The target is a protein N-acetyltransferase of the RimJ/RimL family, from Streptomycetaceae.

Target sequence: MNRRLPILSTARLQLLRLEHQDLDAVAAIHGDPETNRYNPDGAASFETCERWLGTWTGDWEREGFGYFGVVTAEAPDHVIGVAGLKAATIRMPGEASFRALNLYYRFRPTAWGRGYAAEAAGAALDHVRALRPDLPVCALIRADNAPSRRLAERLGLRENGEVDAAGRRVHLLTY

Starting minibinder sequence: MEIKLFLRNSYYGYKVFLEIDGKETTFETADYDKLVEFLKSKGLYDEVKEELEKGKDIYLDFIII

Structure prediction before any mutation:
Amino acid sequence: MNRRLPILSTARLQLLRLEHQDLDAVAAIHGDPETNRYNPDGAASFETCERWLGTWTGDWEREGFGYFGVVTAEAPDHVIGVAGLKAATIRMPGEASFRALNLYYRFRPTAWGRGYAAEAAGAALDHVRALRPDLPVCALIRADNAPSRRLAERLGLRENGEVDAAGRRVHLLTY
Amino acid sequence: MEIKLFLRNSYYGYKVFLEIDGKETTFETADYDKLVEFLKSKGLYDEVKEELEKGKDIYLDFIII
């Protein structure tokens, strides 16, 4: 049976716990040149996506939350994006490290312009914040990735610094 | 980009485990300047400089959109 019960549902979407069966969709989403426009290293290889999915499924096992595969209610077998939060250890230059819920989202180009990313990420935020109210929420977004920054701002995060992280200039967004 | 870093700081030297997008790199040195050079080459020195100077073990992970 390929149908999974969603962890979360919204008006138009179902959010499914990512599993190893989602590898082809994860690879399609992250291997697309358009979703990597702001990534100087280019699109992810299938092997990279396989490693990520191994990590992400492990996060679910350890934490009881993680990244979701997102489908529409009309096409429940077609994953159109990834959205969610992970418990992470963040360190900014000149500051002590801190634990946070690190927001992530990425959607197929064919799914853009419909508000799906905001709808999915909003549901994931509400869900995970209720599970871990002790942790602040943050997003680390490349400085030139204005669309993703605007999405995080629409979700209520505000810019709280601009830093170099892992050799990239990024905005730190928090509540 | 998903990054995990574990740096063990001991009397005998430094061991770094670095994972970038799931791809592992291990680096070991007893030379502090070479450690700094390695971390700078990965764009991670500023993130860890303060705790490194205090001689602490370091762990971080995060994802950039």

All structures and changes in binding described here are computed predictions, unconfirmed by measurement.

## Positions 44, 48 and 51

What happens with isoleucine in place of Leu44, threonine in place of Val48 and isoleucine in place of Glu51, all in the binder's second helix? Leu44 rests on the target's Ala166, Val48 grazes its Arg91, and Glu51 forms a salt bridge with that arginine.

The variant ranks lower than the starting design, which remains the template for further mutations. It cannot be placed reliably on the target. All three new residues are beta-branched and may suit a helix poorly.

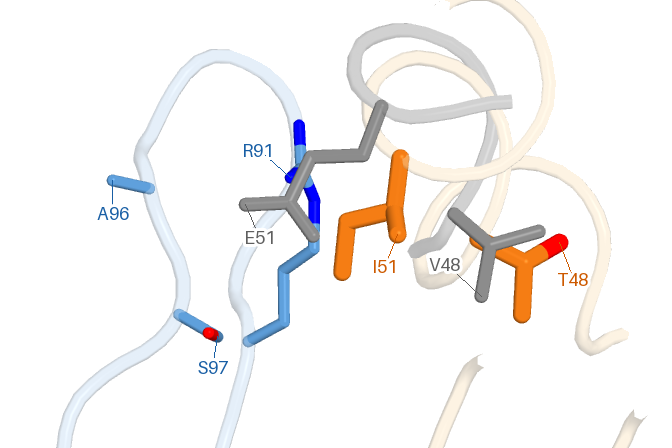
Isoleucine in place of Glu51 and threonine in place of Val48 near target Arg91, Ala96 and Ser97, with old side chains gray, new ones orange and target residues blue. These views use one predicted model apiece and draw its polar contacts as dashes; the text follows the consensus of the predictions, so the two can differ.

## Positions 4 and 58

How does the binder fare with aspartate in place of Lys4 and valine in place of Ile58? Lys4, in the first strand, lies near the target's similarly charged Arg62. Ile58, in the fourth, brushes target Arg91.

The pair is predicted to weaken binding and is dropped. Removing a repulsion might seem helpful, but the binding position becomes uncertain, leaving no contacts to explain the result.

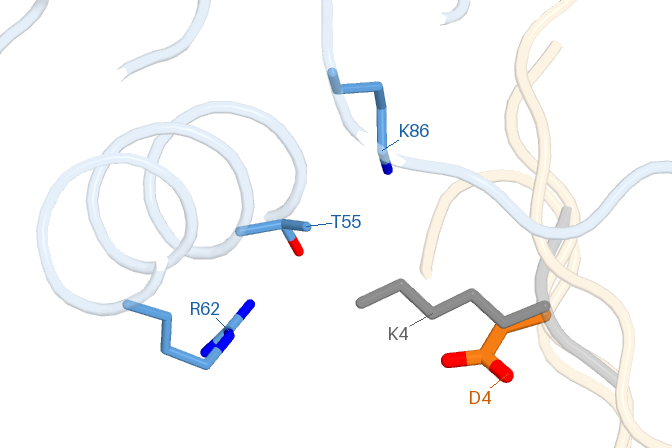
Aspartate in place of Lys4, with target Thr55, Arg62 and Lys86.

## Positions 50 and 58

What about aspartate in place of Glu50 and arginine in place of Ile58? Helical Glu50 skims the target's loop at Gly94 and Glu95, while Ile58 lightly meets its Arg91.

This variant ranks lower, so the template stands. No dependable complex emerges, though a positive charge beside target Arg91 is a plausible liability.

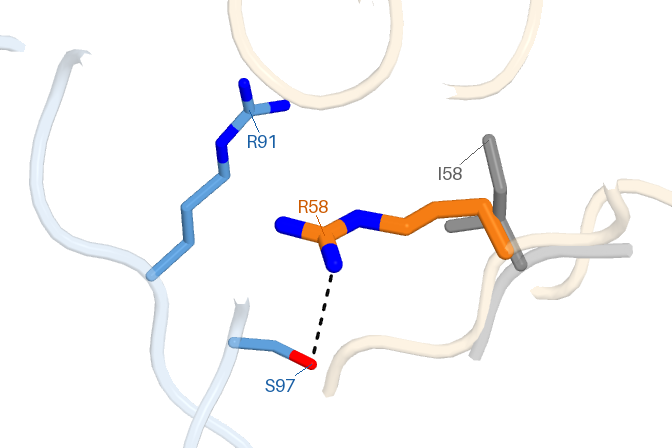
Arginine in place of Ile58, with target Arg91 and Ser97.

## Positions 22 and 63

What follows from methionine in place of Gly22 and arginine in place of Ile63? Gly22, in a loop, makes a backbone hydrogen bond to target Arg51. Ile63, in the fourth strand, lies against target Tyr67 and Tyr104, with a backbone hydrogen bond to Asn102.

Together they are predicted to strengthen binding, and the variant becomes the template. The old contacts at both positions survive. Met22 now also packs against the target's helix at Thr48, Arg51 and Trp52, and Arg63 reaches its Trp52 and Trp56. Long side chains probably cover this aromatic surface better, although neither mutation can be credited alone.

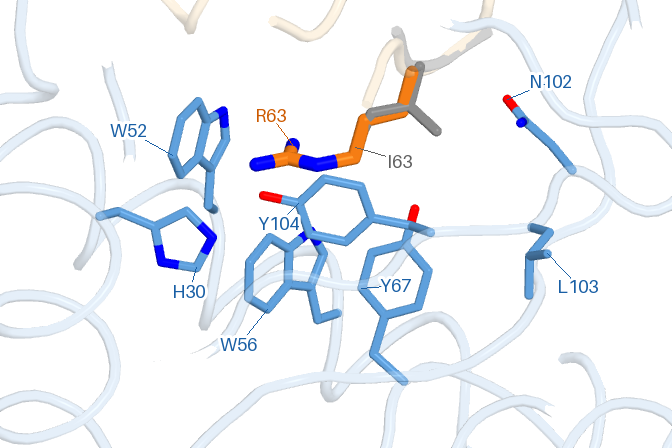
Arginine in place of Ile63, with target Trp52, Trp56, Tyr67, Asn102 and Tyr104.

## Positions 50 and 51

How do arginine in place of Glu50 and valine in place of Glu51 compare? In the template, Glu50 sits against target Gly94 and Glu51 pairs with target Arg91.

They rank lower and are left behind. Arg50 adds a hydrogen bond to the Gly94 backbone, while Val51 only grazes target Ala96. The binder's Glu47 takes over the salt bridge to Arg91, so the cost may lie instead in the branched valine or the added positive charge.

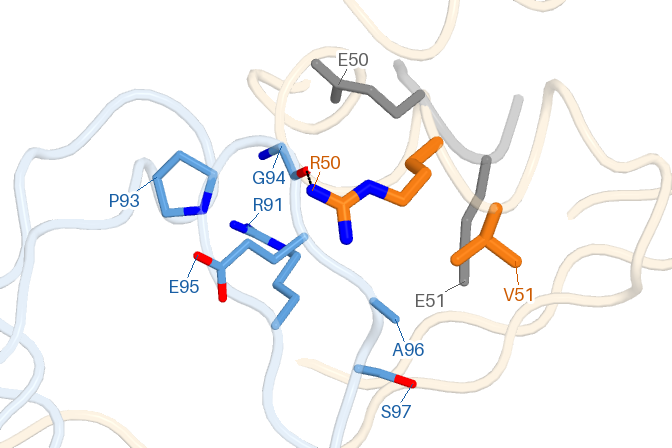
Valine in place of Glu51 and arginine in place of Glu50, beside target Arg91 and the stretch from Pro93 to Ser97.

## Positions 51 and 61

What is the effect of glycine in place of Glu51 and lysine in place of Asp61? Glu51 pairs with target Arg91. Asp61, in the fourth strand, hydrogen-bonds to the backbone of target Thr89 and forms a salt bridge with Arg99.

The variant ranks far lower, has no reliable placement and is discarded. Lysine would probably repel Arg99, and glycine may loosen the helix.

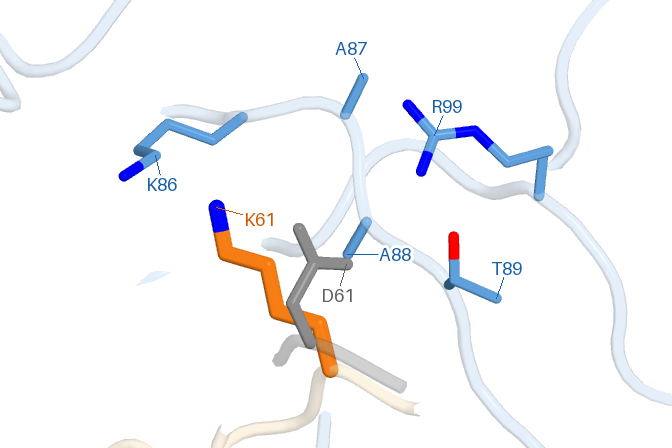
Lysine in place of Asp61, laid onto the template's pose, with target Lys86, Thr89 and Arg99.

## Positions 1 and 2

What comes of alanine in place of Met1 and aspartate in place of Glu2, in the first strand? Met1 brushes target residues including Arg142 and Ala166. Glu2 hydrogen-bonds to target Trp52 and forms a salt bridge with Lys86.

Binding is predicted to weaken, and the template is kept. Ala1 grazes only Arg142. Asp2 holds Trp52 but loses Lys86, which pairs with the binder's Asp61 instead. The shorter side chains seem to lack the necessary reach.

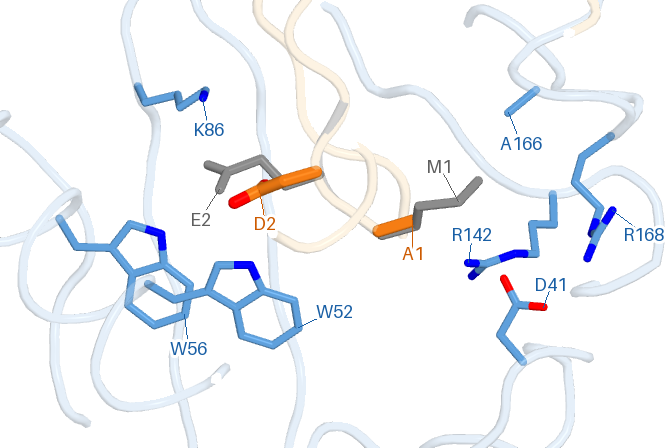
Aspartate in place of Glu2 and alanine in place of Met1, with target Trp52, Lys86, Arg142 and Ala166.

## Positions 60 and 62

How does the fourth strand respond to histidine in place of Leu60 and valine in place of Phe62? Leu60 packs against target Ile90 and Arg91, and Phe62 against target Ile90, Leu140 and Ala165.

This pair ranks far lower and is set aside. Its position on the target is uncertain. A more polar residue and a smaller one probably leave this hydrophobic patch poorly covered.

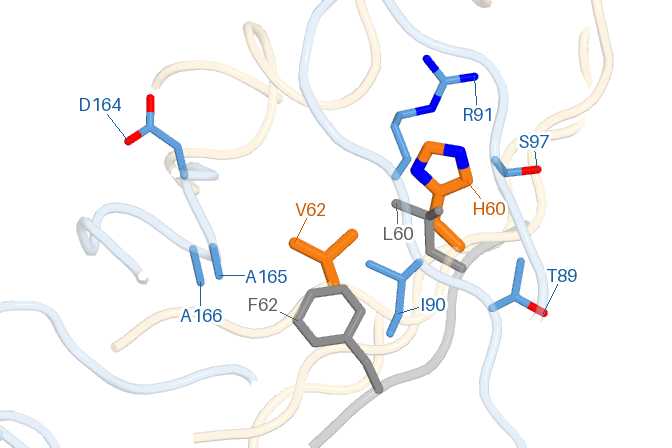
Valine in place of Phe62 and histidine in place of Leu60, laid onto the template's pose, with target Ile90, Arg91 and Ala165.

## Positions 43 and 60

What if phenylalanine in place of Gly43 accompanies histidine in place of Leu60? Gly43, in a loop, bonds backbone to backbone with target Ala166 and Gly167. Leu60 covers target Ile90 and Arg91.

The prediction is much weaker binding, with no trustworthy complex, so neither is kept. A bulky ring may prevent the loops from meeting, though histidine, shared with the previous variant, could account for the loss itself.

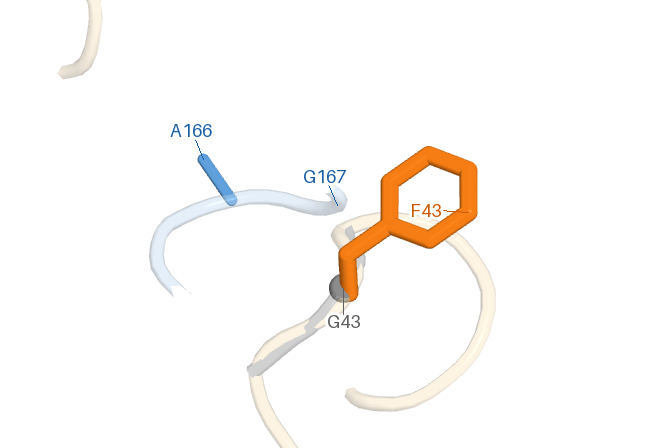
Phenylalanine in place of Gly43, laid onto the template's pose, with target Ala166 and Gly167.

## Positions 46, 47 and 51

How does the second helix do with glutamate in place of Asp46, leucine in place of Glu47 and alanine in place of Glu51? Asp46 sits near the target's negative Asp164, Glu47 skims that residue and its surroundings, and Glu51 pairs with target Arg91.

The variant ranks higher and takes over as the template. Leu47 packs on target Val163, Glu46 brushes Pro93, Val163 and Asp164, and Ala51 just reaches Arg91. The salt bridge is evidently dispensable here. Less negative charge near Asp164 and a new hydrophobic contact may explain the joint gain.

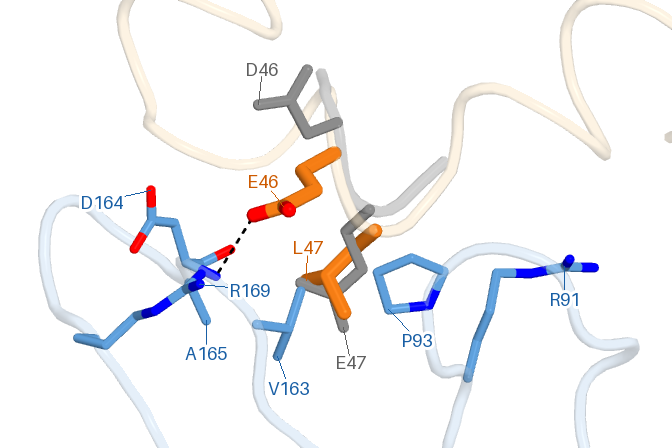
Leucine in place of Glu47 and glutamate in place of Asp46, with target Arg91, Pro93, Val163 and Asp164.

## Positions 4, 50 and 51

What results from arginine in place of Lys4, asparagine in place of Glu50 and glutamine in place of Ala51? Lys4 grazes target Thr55, Glu50 hydrogen-bonds to the backbone of target Gly94, and Ala51 brushes target Arg91.

The set ranks lower, leaving the template unchanged. Gln51 gains packing and a hydrogen bond with Arg91, but Asn50 loses the bond to Gly94 and Arg4 finds no lasting partner. The losses may outweigh the gain.

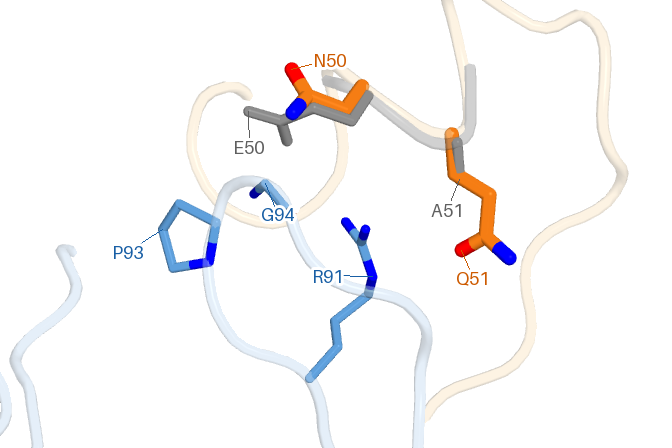
Asparagine in place of Glu50 and glutamine in place of Ala51, with target Arg91, Pro93 and Gly94.

## Positions 2 and 44

What do valine in place of Glu2 and phenylalanine in place of Leu44 bring? Glu2 links target Trp52 and Lys86, while Leu44 only skims target Ala166.

They are predicted to weaken binding and are not retained. Phe44 packs on target Ala165 and Ala166. Val2 leans on Trp52, which loses its packing with the binder's Arg63. The new hydrophobic contacts probably fail to replace glutamate's hydrogen bond and salt bridge.

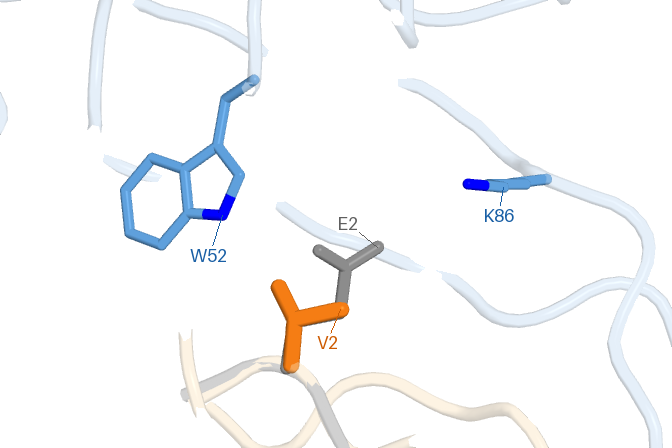
Valine in place of Glu2, with target Trp52 and Lys86.

## Positions 2 and 19

And valine in place of Glu2 with proline in place of Glu19? Glu2 holds target Trp52 and Lys86. Glu19, in the second strand, brushes target Arg51.

This combination ranks far lower and is dropped. The binder sits differently, with neither new residue in steady contact with the target. Proline lacks a backbone amide hydrogen and may disrupt the sheet, compounding the loss of Glu2.

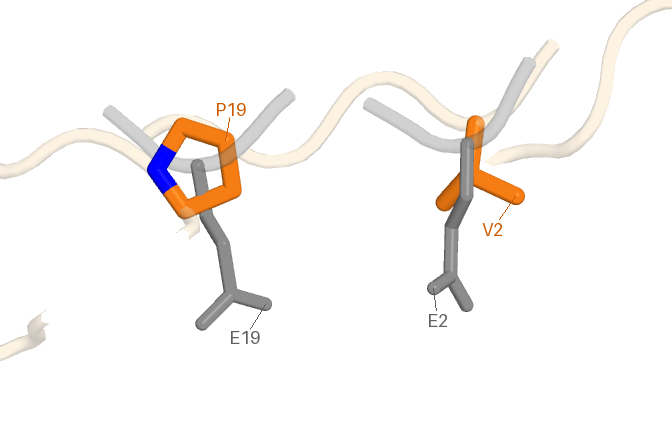
Valine in place of Glu2 and proline in place of Glu19, with the old binder laid onto the new pose and no target residue near enough to draw.

## Positions 62 and 63

Where do arginine in place of Phe62 and glutamine in place of Arg63 lead? Phe62 lies on target Ile90 and Leu140. Arg63 packs against target Trp52, Tyr67 and Tyr104, with a backbone hydrogen bond to Asn102.

Predicted binding weakens greatly, and the template stays. The variant cannot be placed with confidence. Arginine probably suits the hydrophobic patch poorly, and glutamine may cover less of the aromatic one.

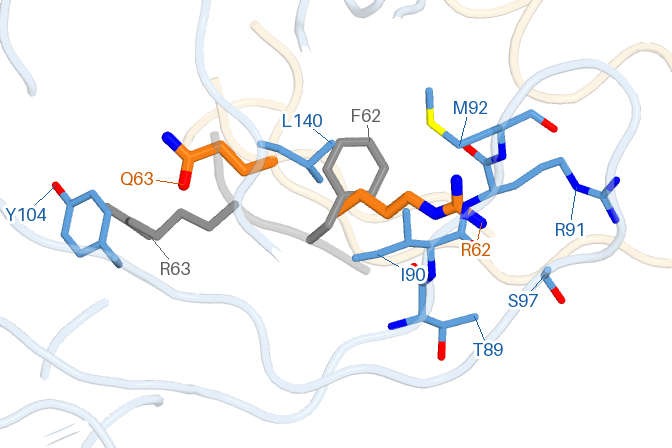
Glutamine in place of Arg63 and arginine in place of Phe62, laid onto the template's pose, with target Ile90, Tyr104 and Leu140.

## Position 50 with position 58

How do aspartate in place of Glu50 and valine in place of Ile58 fare together? Glu50 packs on target Gly94 and hydrogen-bonds to its backbone. Ile58 now has no steady target partner.

The variant ranks higher and becomes the template. Asp50 keeps both interactions, Val58 grazes target Arg91, and the binder's Leu47 now packs on that arginine. These small shifts do not clearly explain the gain. Each mutation appeared earlier in a lower-ranking variant, so its partner or the template of the time probably mattered.

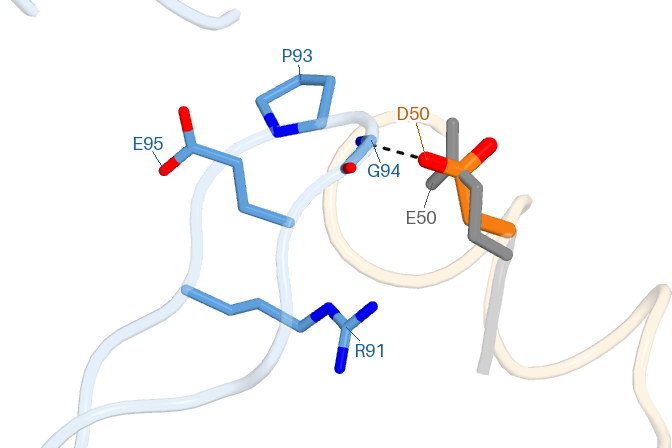
Aspartate in place of Glu50, with target Arg91, Pro93, Gly94 and Glu95.

## Positions 20 and 51

What changes with proline in place of Ile20 and leucine in place of Ala51? Ile20, in the second strand, skims target Asp41, and Ala51 skims target Arg91.

The pair is predicted to weaken binding greatly and is not kept. Leu51 packs on Arg91, Asp50 forms a salt bridge with it, and Pro20 grazes target Arg51. However, the binder's Glu2 and Asp21 lose contacts with target Trp52, and Met22 leaves Thr48. Proline probably distorts the strand supporting this region.

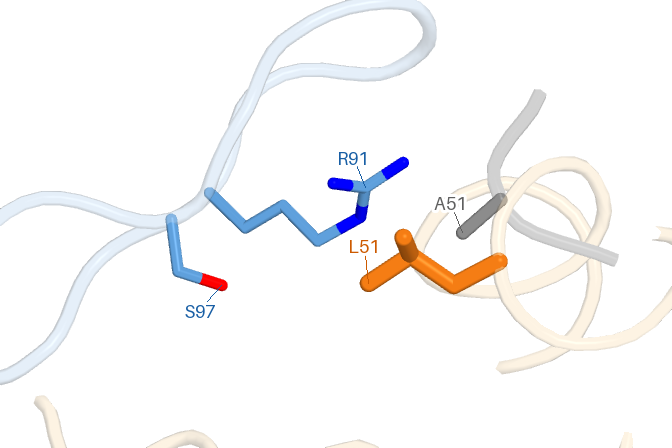
Leucine in place of Ala51, with target Arg91 and Ser97.

## The resulting design

The best design carries Met22, Glu46, Leu47, Asp50, Ala51, Val58 and Arg63. It ranks far higher than the start, and its interface is predicted with confidence.

Final sequence: MEIKLFLRNSYYGYKVFLEIDMKETTFETADYDKLVEFLKSKGLYELVKDALEKGKDVYLDFRII

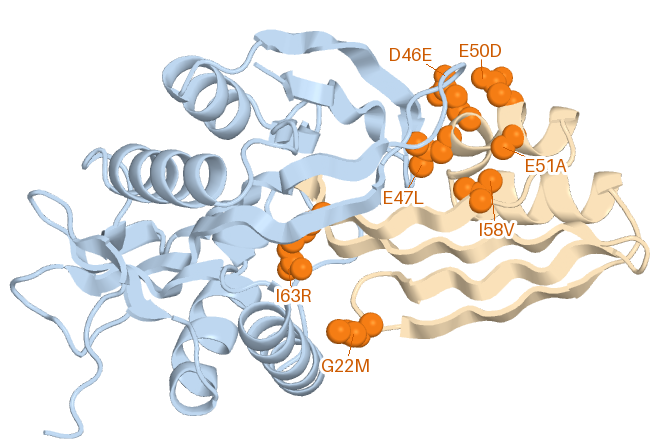
The whole final complex, with the target pale blue, the binder pale orange and side chains that differ from the start as orange spheres.

## What this target wants

The predictions favor a binder anchored by its fourth strand, with backbone hydrogen bonds to target Thr89, Asn102, Leu140 and Arg142. Hydrophobic Leu60 and Phe62 cover target Ile90, with Phe62 also on Leu140, while Ile64 and Ile65 pack around target Ile141. Acidic Asp61 meets target Arg99.

Around target Trp52, they favor long side chains at binder positions 22 and 63, and glutamate at 2 to reach Lys86 as well. Along the second helix, they favor leucine at 47 against target Val163, an acidic residue at 50 bonding to Gly94, and alanine at 51. Glycine at 43 lets the preceding loop meet the target's backbone.

The predictions argue against proline in the second strand, positive charge at 61, small or polar replacements at 60 and 62, and shortening Glu2 or removing its charge. Because every variant combines mutations, these preferences for individual positions remain inferences.